# Shaping a nanobody against a HIT family protein

The surface that the binder covered on this target, a HIT family protein from Spirochaetota, ran from a helix near the N-terminus across several loops and strands. The binder was a 121-residue nanobody (VHH).

Target sequence: METIFTKIRDGAIPSVKLHQDELCFVILDINPVNKGHALVISNEPYPTLADCPVETLAHMMDVVQRTDAKLREVLSCEATNIVINNGEASGQEVALLHIHVIPRHRGDQKHIHLTKEQYAEGEMARLGTTLEF

Starting nanobody: QVQLVESGGGLVQPGGSLRLSCAASGIIFSNYIAGWYRQAPGKQRELVARSYFGGVTDYADSVKGRFTISRDNDKSTVYLQMNSLKPEDTAVYYCNISSLGDSIFGPPSSWGQGTQVTVSS

Predicted structure:
């Protein structure tokens, strides 16, 4: 399956790559939330987290951890957001597993404002019973 | 807050040419993927051409060799030069922009209102 990320992986589209290995690669997002915003992207075109083999996912999370450490070292950022959007309803625009690593700074004004719901009496407990695994 | 305005459509005879323009505002245009799509009555919207950053382009097989996508980043504008037009190119043409990031972290992919291209004798 061909996507913008497979074109970048194969060098058909230029990118700033921070890392490449047999399972994944890391690039800078060209439209960063904050400078240094990175994407950890699977080499194989798994659509979402659920499609990725556990061993590959574990490796990608190691690469995420290394990316986070490098961002903190070089940019002196105080925090990161690590985000995976799985499916169009969550805002995923490219159906190939990619993990955002976003450096955050005190006062950077990068806010996500989400409305919240409330459970009815007993509803949370009942839902919990059905979701237990 | 992304706004896209298509222009340049019209009525043309078979074999003729048109140049479509799409002006974008509200973004740093050079960082986005820009494309042209079209939709004929009763059909699904289909890709015509796409311009990636770095000068890379894609074309639908039906328009290769006849259409050329280009962009002017200083004017935040993407163009579609359409040559050797055929009746089957008749459609509303839409421009679209998108980025690498997911919609939560930047402007969502956006569509213009469209410009009509009619090819008939």
């Amino acid at each position: 399956m061909e996507t913008i990320f497979t074109k970048i992986r194969d060098g058909a589209i230029p990118s700033v790559k921070l890392h490449q290995d047999e399972l994944c690669f890391v690039i800078l997002d060209i439209n960063p939330v904050n400078k240094g915003h990175a994407l950890v992207i699977s080499n194989e075109p798994y659509p979402t987290l659920a499609d990725c083999p556990v061993e590959t996912l574990a490796h990608m999370m190691d690469v995420v951890q290394r990316t986070d450490a490098k961002l903190r070292e070089v940019l002196s950022c105080e925090a990161t957001n690590i985000v995976i959007n799985n499916g169009e309803a969550s805002g995923q625009e490219v159906a190939l597993l990619h993990i955002h690593v976003i450096p955050r700074h005190r006062g950077d004004q990068k806010h996500i404002h989400l409305t919240k719901e409330q459970y009815a009496e007993g509803e949370m407990a009942r839902l919990g019973t059905t979701l237990e695994f | 807050q992304v706004q896209l305005v298509e222009s340049g459509g019209g009525l043309v005879q078979p074999g003729g040419s048109l140049r479509l323009s799409c002006a974008a505002s509200g973004i740093i245009f050079s960082n986005y993927i820009a494309g042209w799509y079209r939709q004929a009555p009763g059909k699904q919207r289909e890709l015509v051409a796409r311009s990636y950053f770095g000068g890379v382009t894609d074309y639908a097989d039906s328009v290769k060799g006849r259409f050329t996508i280009s962009r002017d980043n200083d004017k935040s504008t993407v163009y579609l030069q359409m040559n050797s037009l055929k009746p089957e190119d008749t459609a509303v043409y839409y421009c679209n922009i998108s980025s690498l990031g997911d919609s939560i972290f930047g402007p969502p992919s956006s569509w213009g209102q469209g410009t009509q291209v009619t090819v008939s004798s």

Every structure and outcome here is a model's prediction about the interface, and none was measured in a laboratory. Residues are numbered sequentially along each chain, not by an antibody scheme. Each substitution was made in the nanobody and judged against the running best, initially the starting design, which the model could not place on the target with confidence.

## Trial 1: Y52H

Y52H, in CDR2, underperformed the starting design in silico. It exchanged a phenol for a smaller, more polar imidazole, but neither version had a reliable binding pose, so contacts could not explain the difference. Y52 stayed.

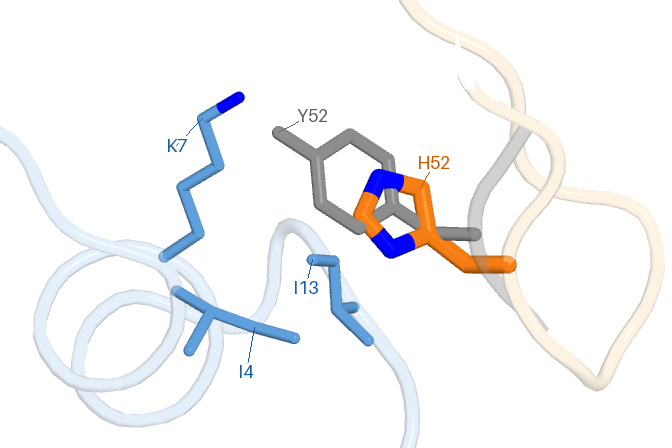
Y52H near target I4, K7 and I13, with the old side chain in gray, the new one in orange and target residues in blue. Dashes in these pictures mark polar contacts in a single prediction; the text follows the consensus of the predictions, so the two can differ.

## Trial 2: L100Y

L100Y, in CDR3, was predicted to be helpful and became the running best. With leucine the nanobody had lacked a dependable placement. Now Y100 nestled among target I4, F5, I8, D29, I30 and L39 and hydrogen-bonded to the backbone of I30. Tyrosine probably suited this largely hydrophobic pocket because it offered both a broad ring and a partner for exposed backbone.

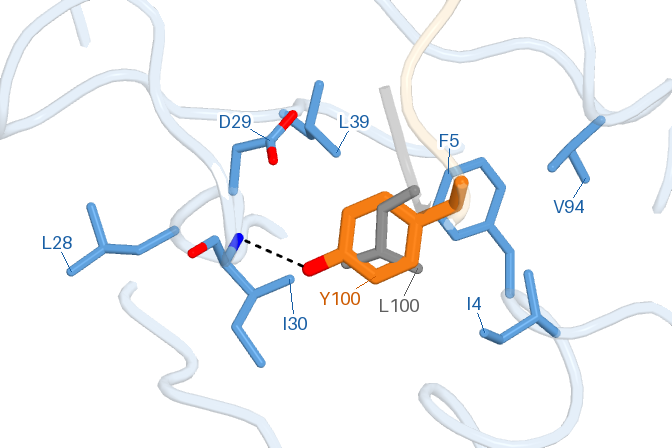
L100Y with target I4, F5, L28, D29, I30, L39 and V94.

## Trial 3: V56L

With V56L in CDR2, the nanobody outperformed the running best in silico, and the substitution was carried forward. Valine had only grazed target A12 and I13, whereas leucine rested against K7 and I13. Its extra carbon plausibly supplied the reach to meet the isoleucine and the aliphatic stem of the lysine.

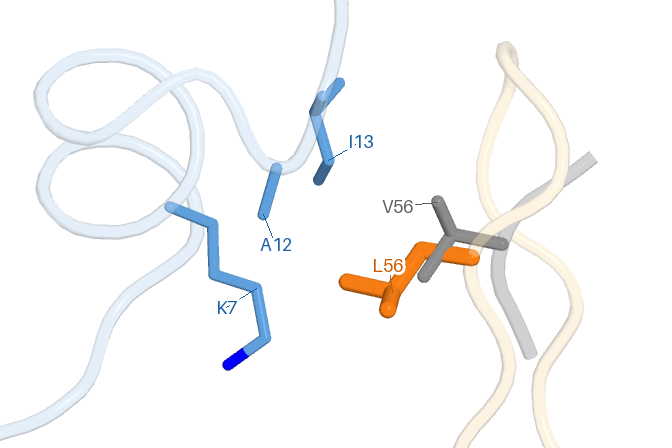
V56L beside target K7, A12 and I13.

## Trial 4: I104L

The CDR3 substitution I104L was predicted to be harmless, with no real gain either. Isoleucine had brushed target V83, N85, S90 and G91, and leucine did the same while also skimming I112. Such light contact apparently gave the surface little means of telling the isomers apart. The running best kept I104.

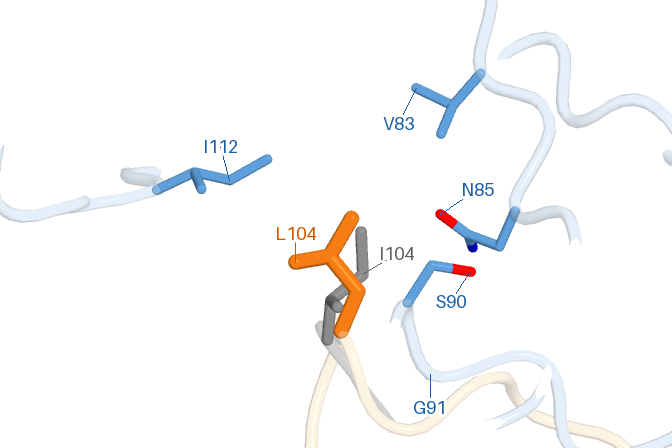
I104L near target V83, N85, S90, G91 and I112.

## Trial 5: N31S

N31S, in CDR1, underperformed by a wide margin in silico. The nanobody's N31 had lain against target I30 and hydrogen-bonded to its backbone, while its own main chain bonded to the target's N31. With serine, the model lost confidence in the pose. Serine can form hydrogen bonds, but it may have been too short to make the one to I30.

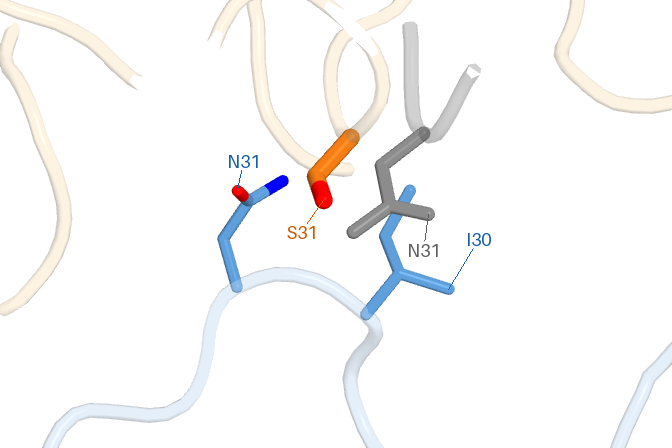
N31S beside target I30 and N31.

## Trial 6: N31R

N31R was predicted to be very harmful. The asparagine's hold on target I30 gave way to a complex with no trustworthy arrangement. Arginine has donors to spare, but its long, charged side chain probably could not present them at the close range where the amide had worked.

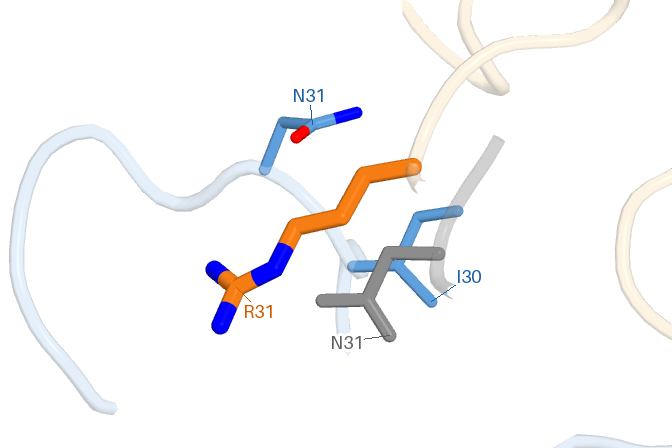
N31R with target I30 and N31.

## Trial 7: N31V

Valine at the same position, N31V, fell far short of the running best in silico. Although near asparagine in size, it has no side-chain group able to bond to the backbone of target I30, and the pose again became uncertain. Together, these replacements suggested that the site needed both the length and the polarity of asparagine, which was retained.

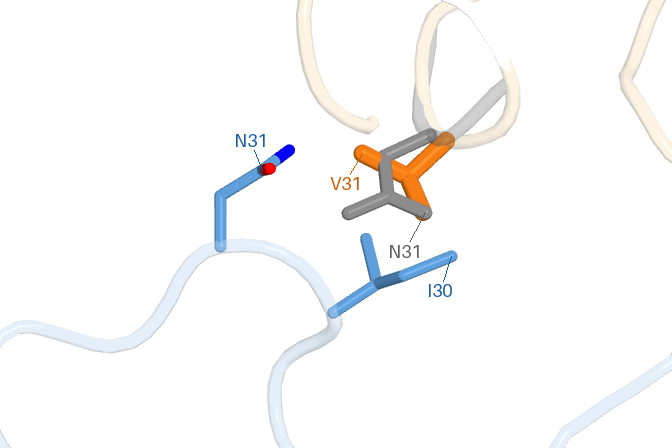
N31V near target I30 and N31, with the variant laid onto the earlier design's pose.

## Trial 8: L56R

For L56R in CDR2, the prediction was severe harm. Leucine had leaned on target K7 and I13, and with arginine no convincing placement emerged. A likely reason is that it brought a positive charge next to the lysine while giving up a compact hydrophobic partner for the isoleucine. L56 remained.

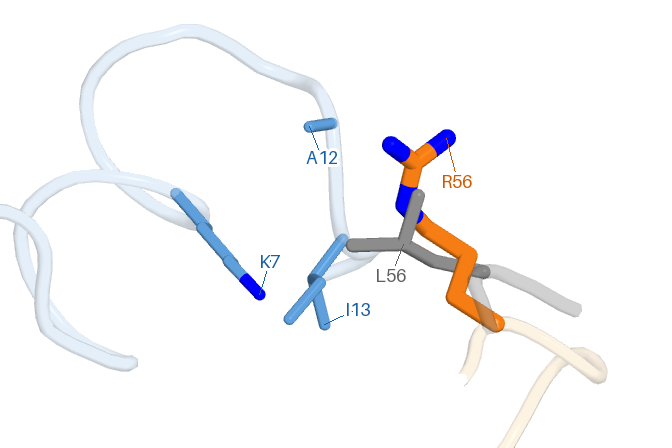
L56R beside target K7, A12 and I13.

## Trial 9: Y100L

Y100L restored the original CDR3 residue, now alongside L56, and underperformed heavily in silico. Leucine still met target I4, F5 and L39, but lost tyrosine's contacts with I8, D29 and I30, including the backbone hydrogen bond. Elsewhere, nanobody S99 lost its hydrogen bond to target N31, and nanobody D102 picked up a contact with Q92. Partial hydrophobic filling of the pocket seemed insufficient, so Y100 stayed.

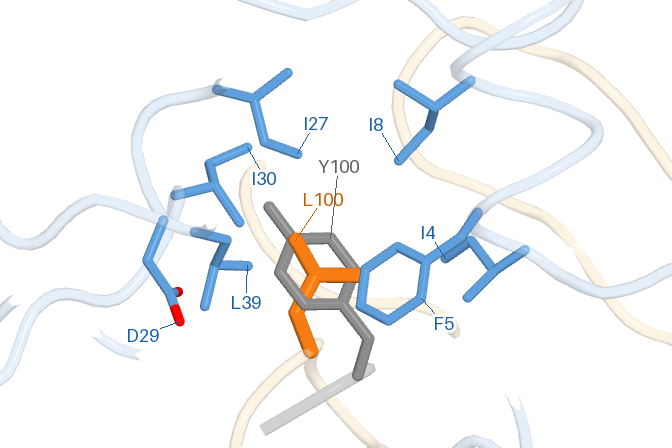
Y100L among target I4, F5, I8, I27, D29, I30 and L39.

## Trial 10: Y52F

Removing a CDR2 hydroxyl through Y52F was predicted to be harmful. Tyrosine had lain against target K7 and I13, while phenylalanine sat against I13 and P14. Neighboring nanobody residues shifted too. I33 and F53 left target I4, and N31 lost its bond to the backbone of target I30. In exchange, I33 met I30, and the nanobody's N31 and Y32 gained a packing contact and a hydrogen bond, respectively, with target N31.

Y52 had shown no hydrogen bond of its own, so the contacts left the hydroxyl's role unclear. The full tyrosine may have helped keep the loops in register, and it was retained.

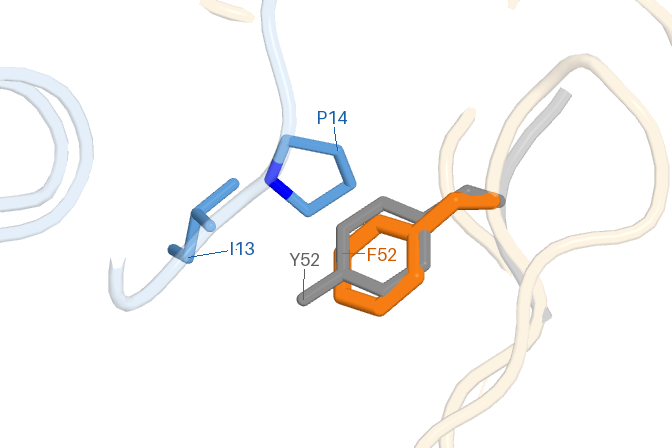
Y52F with target I13 and P14, the old binder laid onto the new pose.

## Trial 11: D102S

D102S, in CDR3, greatly underperformed the running best in silico. Aspartate had hydrogen-bonded to target N85, H98 and H100 and to the backbone of E93, fitting closely against N85, G91 and H98. Serine made only glancing contact with target D29, N31 and H100.

Along the loop, nanobody S103 lost its main-chain bond to G91, and F105 came away from V83 and H100. New contacts from nanobody Y52 to I4, S99 to E93 and Y100 to I27 did not compensate. The carboxylate, able to accept several hydrogen bonds at once, appeared to anchor this part of CDR3, and D102 stayed.

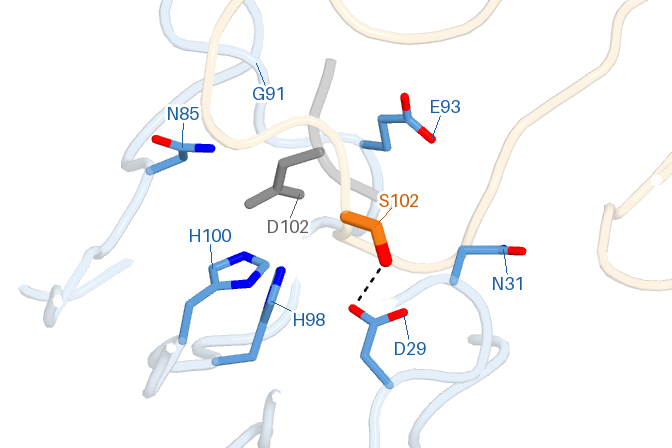
D102S with target D29, N31, N85, G91, E93, H98 and H100.

## Trial 12: I33L

I33L, an exchange of isomers in CDR1, was predicted to be strongly harmful. Isoleucine had pressed against target I4, but with leucine the model could not settle on a binding mode. That contact alone hardly explained so large an effect. The β-branched shape may also have supported the surrounding nanobody loops. I33 was kept.

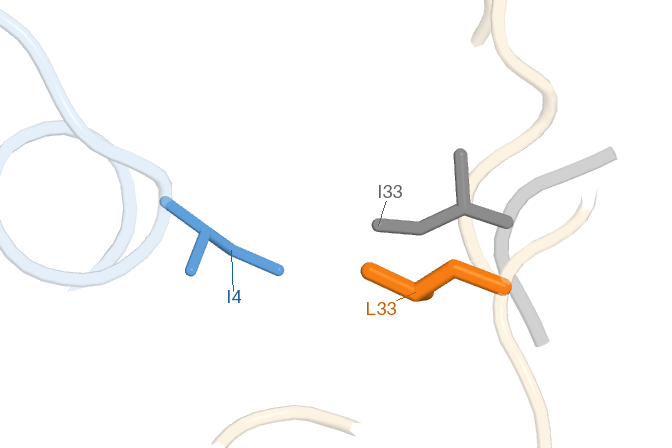
I33L beside target I4.

## Trial 13: P108K

P108K, late in CDR3, underperformed in silico and was set aside. Proline had rested on target E93. Lysine might have paired with that glutamate, yet it made no persistent contact with the target. The substitution probably traded a rigid, well-placed ring for a side chain too mobile to use the nearby charge.

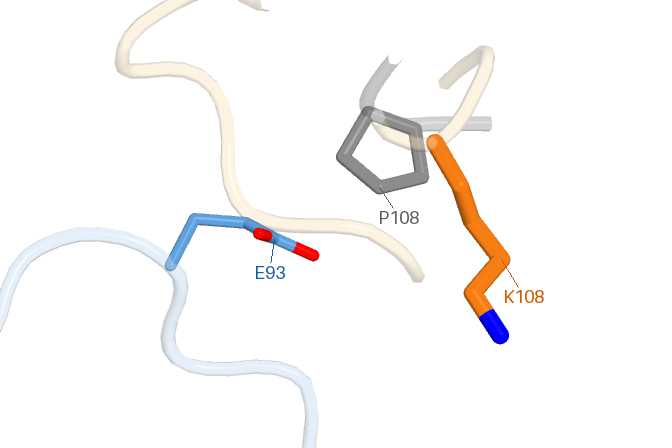
P108K near target E93.

## Trial 14: S103V

In CDR3, S103V was predicted to do substantial harm. Serine had sat against target E93 and formed a backbone-to-backbone hydrogen bond with G91, whereas the valine variant had no credible pose. Valine has the same backbone groups, so its bulkier, nonpolar side chain may have prevented the close approach that this bond required.

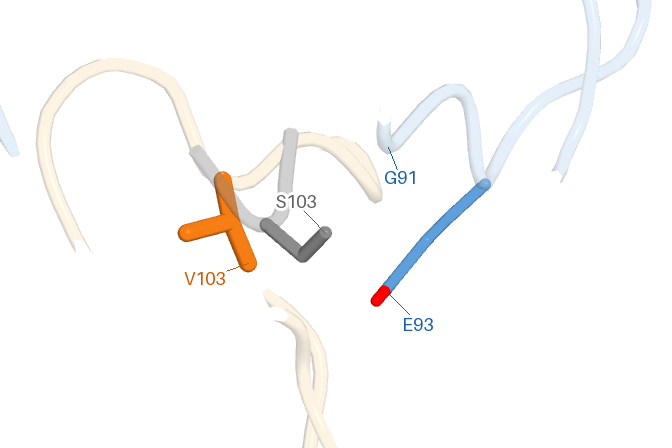
S103V with target G91 and E93.

## Trial 15: S103L

S103L underperformed drastically in silico. Again, an interface in which serine met target G91 and E93 gave way to an uncertain placement. Moving the branch away from the backbone did not help, which suggested that hydrophobic bulk, rather than β-branching alone, was the trouble beside this target loop. S103 remained.

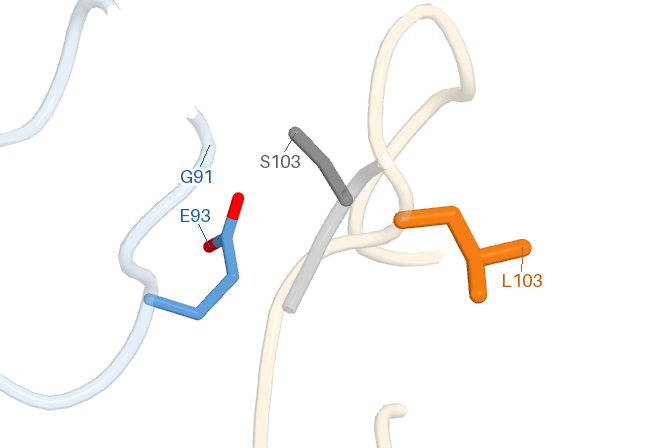
S103L near target G91 and E93, with the variant laid onto the earlier design's pose.

## Trial 16: F53W

F53W, in CDR2, outperformed the running best in silico and took its place. Phenylalanine had covered target I4, I13 and I30. Tryptophan kept those contacts, extended to P14 and hydrogen-bonded to its backbone. The indole seemed well matched to a hydrophobic patch edged by an available carbonyl, supplying both a larger face and an NH donor.

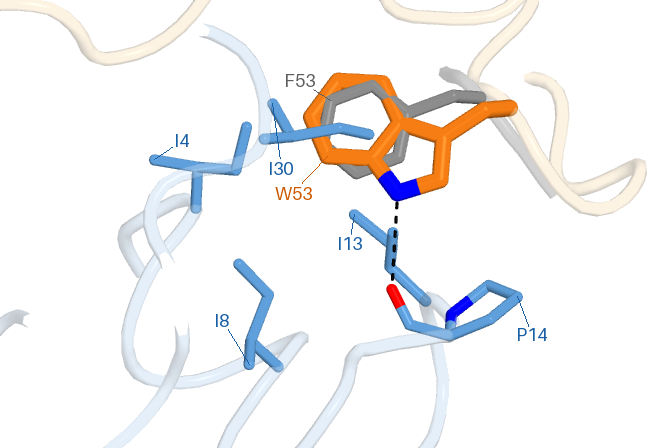
F53W among target I4, I8, I13, P14 and I30.

## Trial 17: G54E

The CDR2 substitution G54E was predicted to be highly harmful. Glycine had made only faint contact with target P14, and with glutamate the nanobody could no longer be placed reliably. The new side chain may have crowded the proline, or the turn may have needed glycine's backbone freedom. G54 was kept.

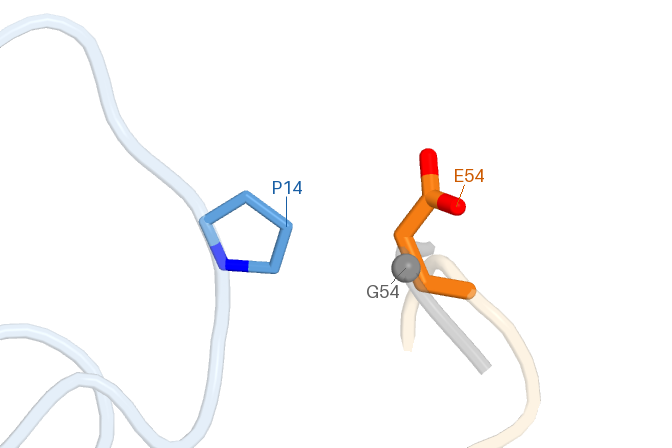
G54E beside target P14.

## The resulting design

The overall best carried F53W+V56L+L100Y. It far outperformed the starting nanobody in silico, and its interface was predicted with confidence.

Final nanobody: QVQLVESGGGLVQPGGSLRLSCAASGIIFSNYIAGWYRQAPGKQRELVARSYWGGLTDYADSVKGRFTISRDNDKSTVYLQMNSLKPEDTAVYYCNISSYGDSIFGPPSSWGQGTQVTVSS

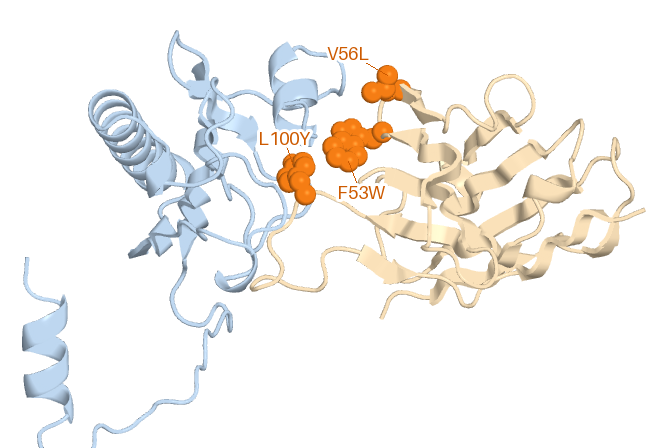
The final complex, with the target in pale blue, the nanobody in pale orange and the side chains that differ from the start as orange spheres.

## What this target wants from a binder

The predictions favored large aromatics that combine packing with a hydrogen bond to the target's backbone. Nanobody Y100 filled the pocket around target I4, F5, I8 and L39 and bonded to I30, while W53 covered I4, I13 and I30 and bonded to P14. Around them, the preferred residues were tyrosine at 52 and leucine at 56 against target K7 and I13, and isoleucine at 33 against target I4.

At the polar sites, the predictions favored short, precisely placed side chains: asparagine at nanobody position 31 for the backbone of target I30, aspartate at 102 for N85, H98 and H100, and serine at 103 beside G91 and E93. Nanobody F105, against target V33, V83, H100 and I102, and Y32, against target N31, also formed part of the interface but were never varied. Position 104 accepted either isoleucine or leucine.

The predictions argued against arginine at nanobody positions 31 and 56, glutamate in place of G54, lysine in place of P108, and hydrophobic bulk at 103. They also warned against assuming that a conservative substitution is safe, since I33L, Y52F and N31S were all disfavored.